The target is a type II toxin-antitoxin system RelE/ParE family toxin from Pseudomonas: MAKFKIQYASTAEQSLYSQITHLQPHIGNAGAQQKLSRLIVEVEALLSNNPLAYPISSQASLFGITQYRELNHDGYRIFYEPFENEQLVVVGLILAQKQSVEDQLIHYCLMFDR

The starting binder is a nanobody (VHH): QGQLVESGGGLVQPGGSLRLSCADAGDTFGSGEMAWYRQAPGKERELVARIFYPDLTNYADFVKGRFTISRDNAKSTLYLQMNSLKPEDTAMYYCARRSYTEGSPYAIDYWGQGTRVTVSA

The predicted pose of the binder on its target:
């Protein structure tokens, strides 16, 4: 099976930056960089190999966002959309598991759906 | 126009340093992921380093500690500082820019022509 290319929507990059900001007071900028850099490497290995292995997000579906699948890894929820014919995965959002999915989807959904 | 132009390659002794530059003539510099890739003869192209908005960096395991990716948005230029070079680093080095257009199932990838780095053993 050919590996999928991984791309990031602007919302995913914004949410990554938000995670760095949340972590900086606790583990410093270098620590936050290392943690999220490792997360990205591990998530991309999983998604490039088999992006259909993870379920369509039931939480996102409740708000009319039915294109996302959800990978849960190392304390984070990774919302992404596979495009099988293009061998492409687009990551749409990266949230810490403890964050309210509803609140974050509403925030980013307005940017995404409009 | 995603025209990326790499420079700064050359011949260097083991343990030496080079600074690669990638000028982006497009108007979208400073947004989206940018990266350096390399390809040695007979091998597949591999990621060296990448940078996400605004400055989250990510490095391949083989280059951590030796290379530093950075960008200067005012000059529309991406850099790769390469220190402690080894013969295994001999390759063509390519600058890449990736952007995802919202509302499309396609990402736009732009590649440079490459700059050659040779580390003589």
């Amino acid at each position: 099976m050919a590996k999928f290319k991984i791309q990031y929507a602007s919302t995913a990059e914004q949410s990554l930056y938000s995670q760095i900001t949340h972590l900086q007071p606790h583990i410093g900028n270098a620590g936050a960089q290392q943690k999220l850099s490792r997360l990205i490497v591990e998530v991309e290995a999983l998604l490039s190999n088999n992006p259909l292995a993870y379920p369509i997000s039931s939480q996102a579906s409740l708000f009319g966002i039915t294109q996302y699948r959800e990978l849960n890894h190392d304390g984070y929820r990774i919302f992404y959309e596979p495009f099988e014919n293009e061998q492409l995965v687009v990551v749409g959002l990266i949230l810490a598991q403890k964050q309210s999915v509803e609140d974050q989807l509403i925030h980013y959904c307005l940017m995404f759906d409009r | 126009q995603g025209q990326l132009v790499e420079s700064g390659g050359g011949l260097v002794q083991p343990g030496g340093s080079l600074r690669l530059s990638c000028a982006d003539a497009g108007d979208t510099f400073g947004s989206g992921e940018m990266a350096w890739y390399r390809q040695a003869p007979g091998k597949e192209r591999e990621l060296v380093a990448r940078i996400f908005y605004p400055d989250l960096t990510n490095y391949a395991d083989f280059v951590k500690g030796r290379f530093t990716i950075s960008r200067d948005n005012a000059k529309s230029t991406l850099y790769l500082q390469m220190n402690s070079l080894k013969p295994e680093d001999t390759a063509m080095y390519y600058c890449a820019r990736r952007s995802y257009t919202e509302g499309s199932p396609y990402a736009i990838d732009y590649w440079g022509q490459g700059t050659r780095v040779t580390v003589s053993a």

The site has two parts. The binder's CDR2 loop lies against target helices that offer the hydrophobic Leu16, Tyr17, Ile20 and Ile40 and the polar Glu13, Gln33, Ser37 and Glu44. CDR3 covers target strands bearing Lys5, Gln7, Phe83 and Val90. Residues are numbered sequentially along each chain, without an antibody scheme.

All structures here are computed, and each verdict on binding is a prediction drawn from a modeled interface, not a measurement. Every round swaps residues in the running best, and swaps carry forward only if they improve on it.

## Round 1: Position 56

Swapping Leu56 to Ser in CDR2 comes out far behind the starting design in the prediction. The leucine rests against target Leu16, Ile20 and Gln33, whereas the variant cannot be placed reliably. Serine is probably too small and polar to cover this greasy patch.

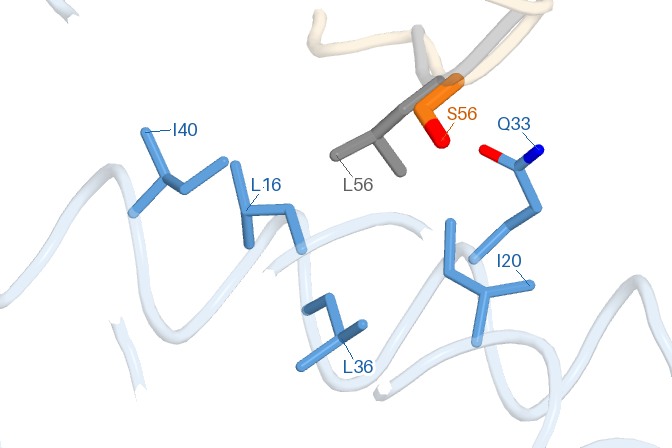
Leu56 to Ser overlaid on the earlier pose, with the old side chain gray, the new one orange and target residues, including Leu16, Ile20 and Gln33, blue. Throughout, dashed lines are the polar contacts of just the one model drawn; the description keeps to bonds found in a majority of the models.

## Round 2: Positions 33, 57 and 106

Glu33 to Leu in CDR1, Thr57 to Tyr in CDR2 and Tyr106 to Asp in CDR3 together underperform badly in silico. Beforehand, Thr57 makes a backbone hydrogen bond to target Gln33, Glu33 grazes target Tyr8 and Glu13, and Tyr106 grazes target Glu86 and Leu88. No dependable pose emerges afterward. The aspartate might repel target Glu86, but the three effects cannot be separated.

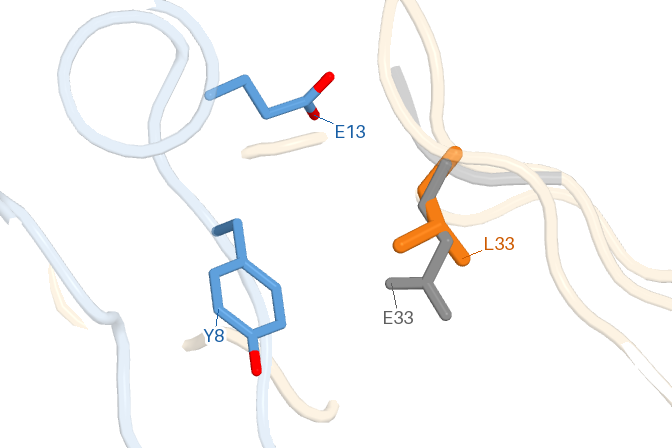
Glu33 to Leu on the earlier pose, beside target Tyr8 and Glu13.

## Round 3: Position 105

With Pro105 to Trp in CDR3, the prediction stays about level. Proline leans on target Phe83, while tryptophan lies against target Ala9, Tyr68, Val90 and Gly92, and CDR2's hydrogen bonds rearrange. The larger ring seems to trade one set of contacts for another of similar worth, so proline stays.

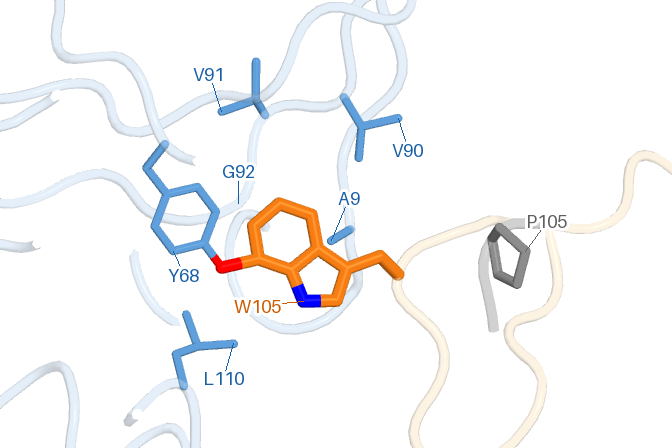
Pro105 to Trp near target Ala9, Tyr68, Val90 and Gly92, with the old binder overlaid on the new pose.

## Round 4: Position 32

Gly32 to Ala in CDR1 leaves predicted binding essentially unchanged. Either residue only brushes target Glu13, although binder Glu33 now sits close to that like charge. The added methyl group apparently finds little to do, and it is not kept.

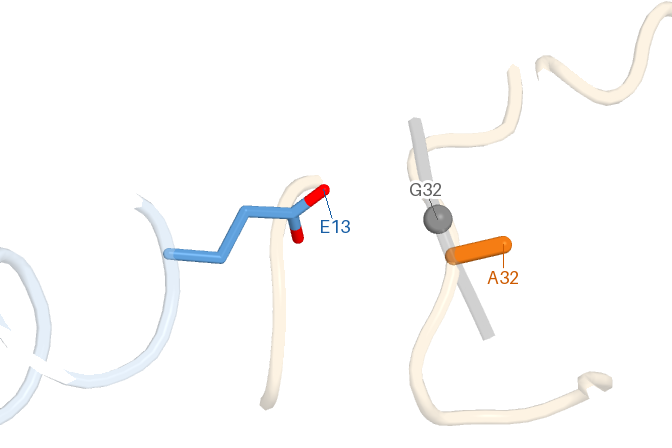
Gly32 to Ala beside target Glu13.

## Round 5: Position 33

The swap of Glu33 to Ser roughly ties with the running best in silico. Glutamate skims target Tyr8 and Glu13, whereas serine hydrogen-bonds to Glu13. However, binder Tyr53 loses its packing against that same residue, which may cancel the gain. Glu33 remains.

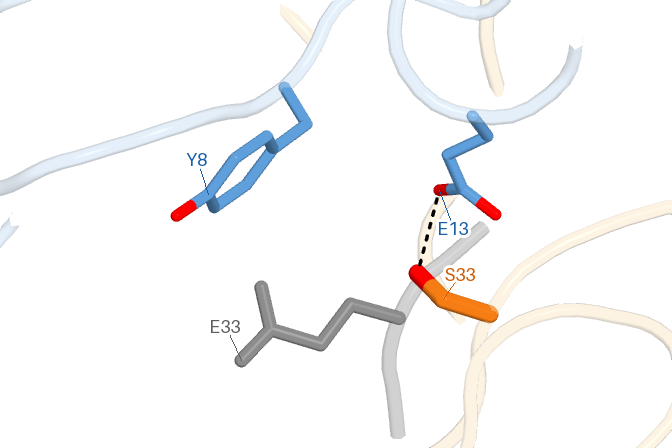
Glu33 to Ser with target Tyr8 and Glu13.

## Round 6: Position 50

Changing Arg50 to Tyr in CDR2 is expected to give a much weaker binder. Arginine forms a salt bridge with target Glu44, and the variant has no convincing placement. A neutral ring cannot replace that charge pairing, which suggests the bridge is an anchor.

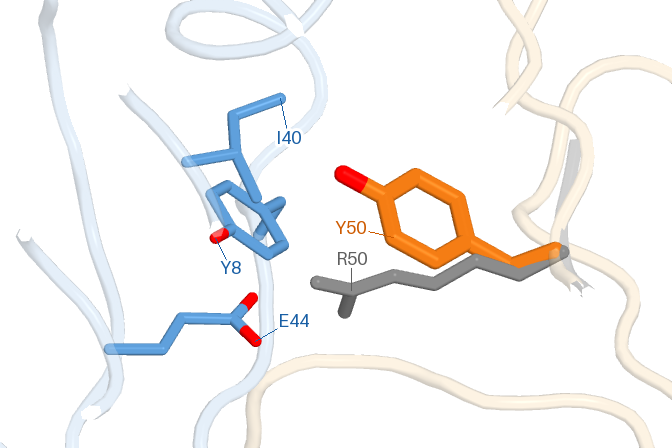
Arg50 to Tyr on the earlier pose, near target Tyr8, Ile40 and Glu44.

## Round 7: Positions 57, 58 and 109

Thr57 to Ala and Asn58 to Ser in CDR2, with Asp109 to Met in CDR3, come out far behind in the prediction. Thr57 and Asn58 hydrogen-bond to target Gln33 and Ser37 respectively, and Asp109 has a salt bridge to target Lys5 and a hydrogen bond to target Gln7. The variant's pose is uncertain. Disturbing polar contacts in both loops is a plausible cause, though no one swap can be blamed.

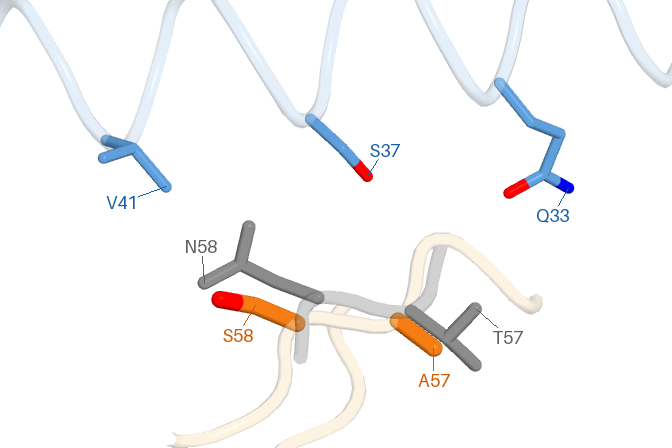
Thr57 to Ala and Asn58 to Ser with target Gln33, Ser37 and Val41.

## Round 8: Positions 33, 50 and 98

A variant combining Glu33 to Ile, Arg50 to Trp and Arg98 to Tyr underperforms by a wide margin in silico and finds no reliable pose. In the running best, CDR3's Arg98 lies along target Gln7 and hydrogen-bonds to the backbone of target Ile6, despite the like charge of target Lys5 nearby. Binder Glu33 makes little contact. Losing Arg50's salt bridge could suffice to explain the result, as round 6 suggests, but the other swaps may contribute.

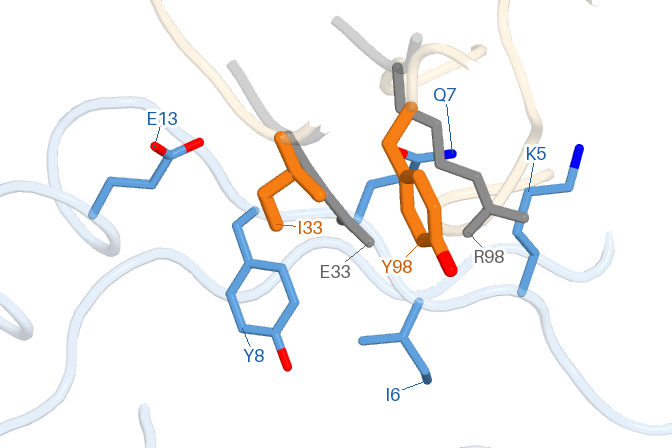
Arg98 to Tyr and Glu33 to Ile on the earlier pose, with target Lys5, Ile6, Gln7, Tyr8 and Glu13.

## Round 9: Position 54

Pro54 to Gly in CDR2 comes out far ahead in the prediction and becomes the running best. Proline presses against target Tyr17, which glycine hardly reaches. In exchange, the neighboring binder Tyr53 gains packing against target Gln14 and Tyr17. Replacing a rigid ring with flexible glycine probably lets the loop settle its tyrosine onto the helix, outweighing a closer approach of binder Glu33 to target Glu13. A swap can thus help through its neighbor.

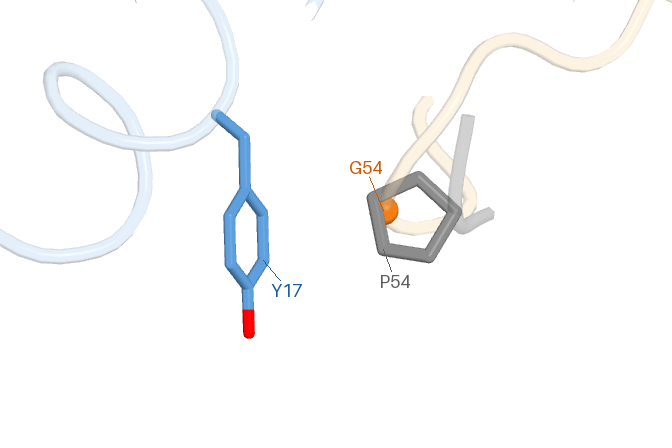
Pro54 to Gly beside target Tyr17.

## Round 10: Positions 52, 53 and 106

Phe52 to Arg and Tyr53 to Trp in CDR2, plus Tyr106 to Leu, are expected to make a far weaker binder than the Gly54 design. There, Phe52 sits against target Tyr8, Glu13 and Ile40, and Tyr53 covers target Glu13, Gln14 and Tyr17. Tyr106 now contacts target Phe83, Glu86 and Leu88, with a hydrogen bond to Glu86. The variant lacks a trustworthy pose, perhaps because three fitted aromatic rings change at once.

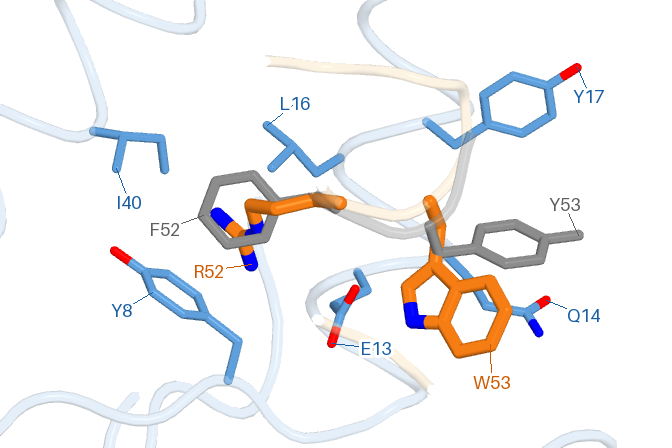
Tyr53 to Trp and Phe52 to Arg on the earlier pose, near target Tyr8, Glu13, Tyr17 and Ile40.

## Round 11: Position 53

On its own, Tyr53 to Ser underperforms in silico. Serine keeps the backbone hydrogen bond to target Glu13 and adds one from its side chain, but gives up the ring's packing against target Glu13, Gln14 and Tyr17. Covering this helical surface appears to be worth more than the added polar bond.

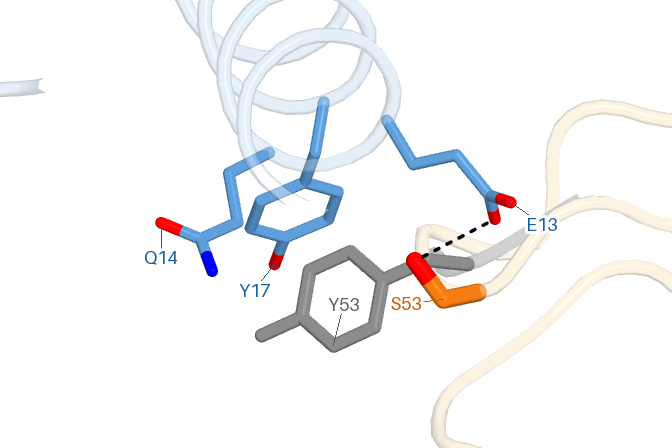
Tyr53 to Ser with target Glu13, Gln14 and Tyr17.

## Round 12: Positions 32, 55 and 57

Together, Gly32 to Ala, Asp55 to Ala and Thr57 to Ser fall far behind in the prediction. Position 32 still grazes target Glu13, and both CDR2 positions keep their backbone hydrogen bonds to target Gln33, though 57 loses its bond to target Ser37. These modest changes do not readily explain so large a drop. Ala32 is neutral in round 4, which points tentatively to the CDR2 pair.

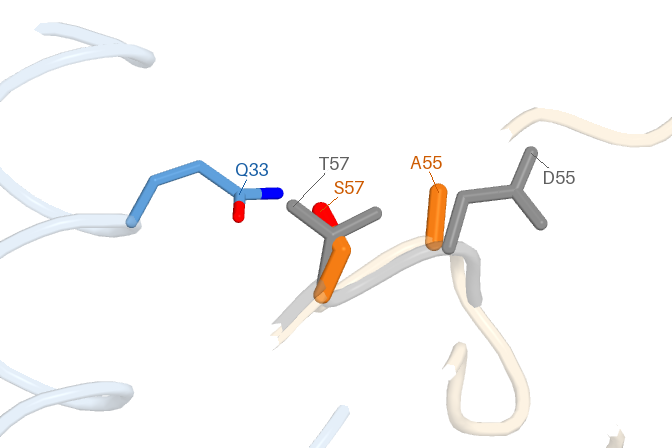
Thr57 to Ser and Asp55 to Ala beside target Gln33.

## Round 13: Positions 53, 56 and 106

The combination of Tyr53 to Glu, Leu56 to Val and Tyr106 to Leu is expected to be a much weaker binder. It has no settled pose, so only the old contacts offer clues. Glutamate would put a negative charge by target Glu13. Valine has less reach than Leu56, which spans target Leu16, Ile20, Gln33, Leu36 and Ser37, and leucine at 106 cannot reproduce the hydrogen bond to target Glu86. Any of these could matter.

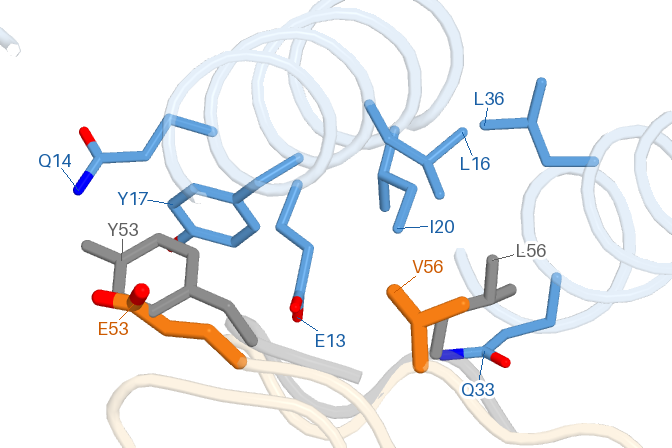
Leu56 to Val and Tyr53 to Glu on the earlier pose, near target Glu13, Leu16, Tyr17 and Ile20.

## Round 14: Positions 104, 106 and 107

Ser104 to Asp, Tyr106 to Arg and Ala107 to Pro, all in CDR3, outperform the running best in silico and are carried forward with Gly54. Arg106 replaces tyrosine's hydrogen bond to target Glu86 with a salt bridge and lies across target Phe83, Leu88 and Val90. A long aliphatic stem with a positive tip suits such a hydrophobic patch edged by an acid.

Pro107 rests on target Gln7 in place of alanine's backbone hydrogen bond, and Asp104 just reaches target Phe112, where serine has no lasting contact. Elsewhere, binder Phe52 gains target Leu16, and binder Tyr100 gains packing on target Ser10 and a hydrogen bond to target Glu13. Arginine is an attractive explanation, but the credit belongs to the group.

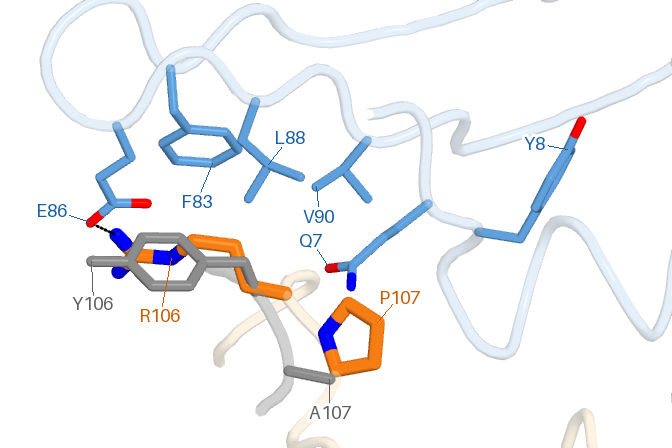
Tyr106 to Arg and Ala107 to Pro with target Gln7, Phe83, Glu86, Leu88 and Val90.

## Round 15: Positions 104, 106 and 107

Asp104 to Ser, Arg106 to Pro and Pro107 to Ala come out far behind in the prediction. Ala107 regains its backbone bond to target Gln7 and Ser104 loses touch with the target, while Pro106 contacts only target Leu88 and has no salt bridge. Binder Phe52, Tyr100 and Pro105 also shed packing. Because two swaps are reversions, this is the round 9 design with proline for tyrosine at 106, which suggests that proline serves poorly there.

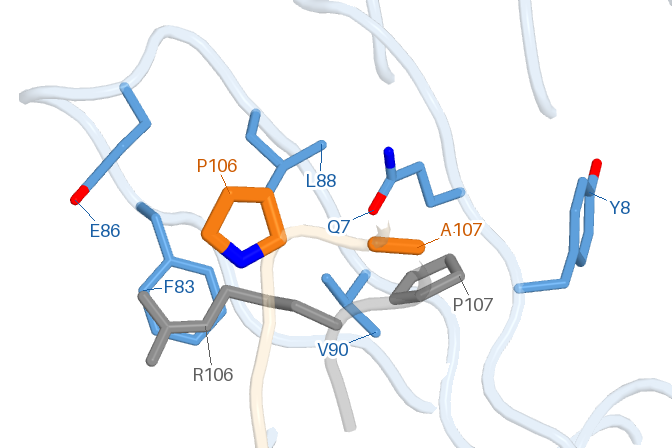
Arg106 to Pro and Pro107 to Ala with target Gln7, Phe83, Glu86, Leu88 and Val90.

## Round 16: Position 52

Phe52 to Leu underperforms heavily in silico. The ring fits against target Tyr8, Glu13 and Leu16, whereas leucine only skims the last two. Binder Tyr53 and Tyr100 lose hydrogen bonds to target Glu13, and Thr57 loses its backbone bond to target Gln33, although Pro107 picks up target Val90. Hydrophobicity alone seems insufficient: the broad, flat ring may also seat the surrounding loops.

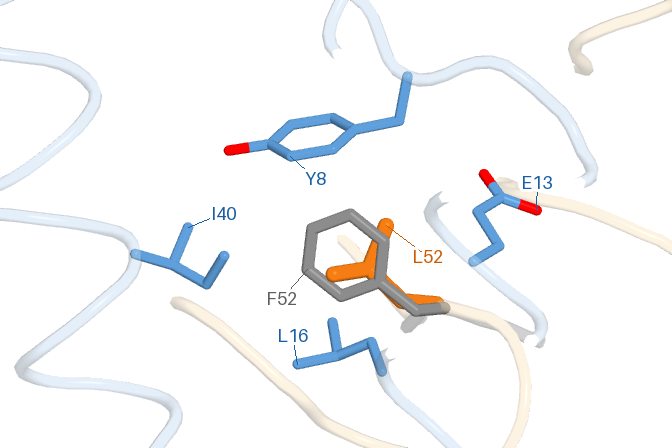
Phe52 to Leu among target Tyr8, Glu13, Leu16 and Ile40.

## Round 17: Position 58

With Asn58 to Asp, the design is expected to be a far weaker binder. The hydrogen bond to target Ser37 gives way to glancing contact with target Ser37 and Val41, and binder Thr57, Pro105 and Arg106 lose contacts too. Aspartate has nearly the same shape but is charged and lacks the amide's hydrogen bond donor, so the neutral amide is probably what matters.

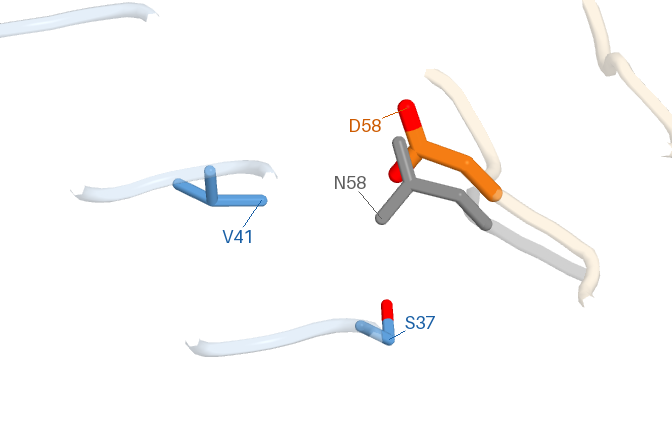
Asn58 to Asp beside target Ser37 and Val41.

## Round 18: Positions 50, 54 and 100

Arg50 to Asn, Gly54 to Lys and Tyr100 to Ile land far behind in the prediction, with no credible pose. The swaps remove the charge that pairs with target Glu44 and put a long side chain where glycine skirts target Tyr17 and Ile20. They also remove a tyrosine that lies on target Ala9 and Ser10 and hydrogen-bonds to target Glu13 and the Tyr8 backbone. Each is a plausible cost, and none is isolated.

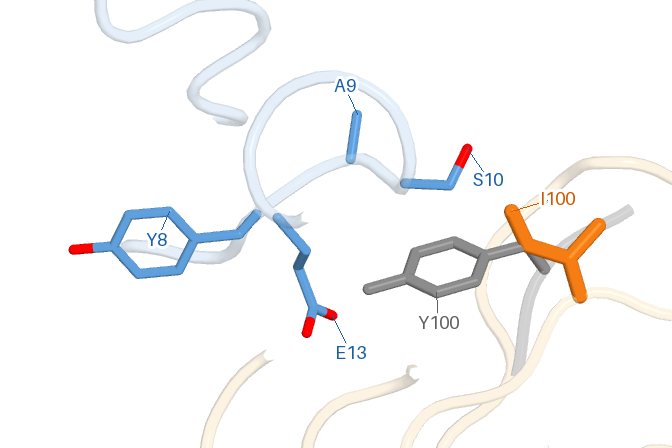
Tyr100 to Ile on the earlier pose, with target Tyr8, Ala9, Ser10 and Glu13.

## Round 19: Position 58

Swapping Asn58 to Phe sharply underperforms in silico. The ring lies against target Ser37 and Ile40 but cannot make asparagine's hydrogen bond to Ser37. Aspartate loses the same bond in round 17, which supports the inference that it matters more than added hydrophobic contact.

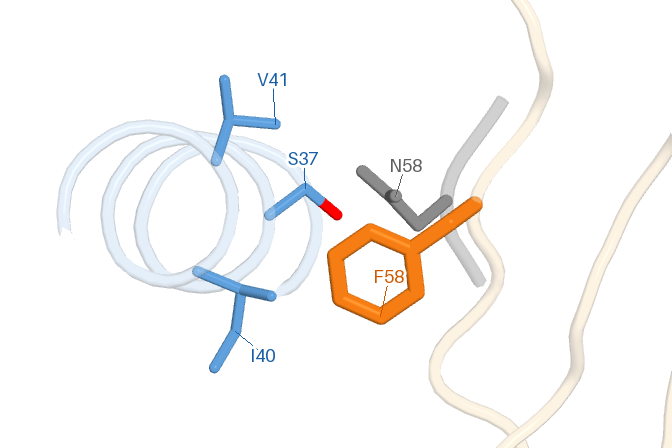
Asn58 to Phe with target Ser37, Ile40 and Val41.

## What the predictions favor

The best design overall comes from round 14: QGQLVESGGGLVQPGGSLRLSCADAGDTFGSGEMAWYRQAPGKERELVARIFYGDLTNYADFVKGRFTISRDNAKSTLYLQMNSLKPEDTAMYYCARRSYTEGDPRPIDYWGQGTRVTVSA

It carries Pro54 to Gly, Ser104 to Asp, Tyr106 to Arg and Ala107 to Pro. Its interface is modeled with confidence, and it is expected to be a far stronger binder than the starting design.

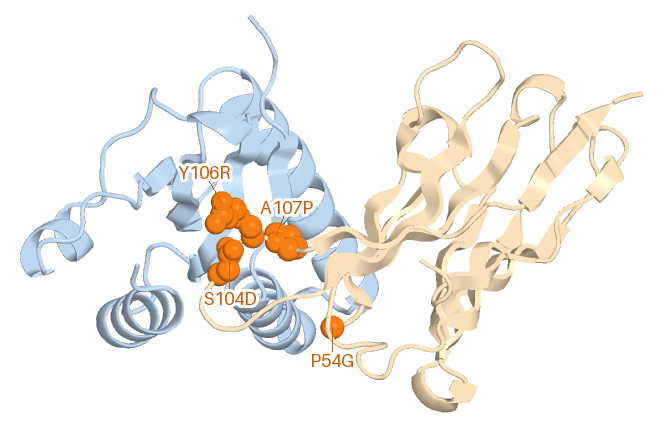
The final complex, with the target pale blue, the binder pale orange and side chains that differ from the start as orange spheres.

Against the target's helices, the predictions favor a closely fitted CDR2. Single swaps support a positive Arg50 for target Glu44, an aromatic Phe52 for target Tyr8, Glu13 and Leu16, a hydrophobic Leu56 for target Leu16 and Ile20, and the Asn58 amide for target Ser37. They also support Tyr53 over target Gln14 and Tyr17, with a flexible glycine beside it at 54.

In CDR3, they favor a long, positive Arg106 across target Phe83, Glu86, Leu88 and Val90, together with Asp104 and Pro107, while Tyr100 stays by target Ala9 and Glu13 and Asp109 by target Gln7. This evidence comes from grouped swaps and is less certain for any one residue, as is the case for keeping CDR2's Asp55 and Thr57.

Ala32, Ser33 and Trp105 are each tolerated in the starting binder without predicted gain. The predictions argue against removing the charge at 50, shrinking the side chains at 52, 53 or 56, replacing the amide at 58 with an acid or a ring, and placing proline at 54 or, probably, at 106.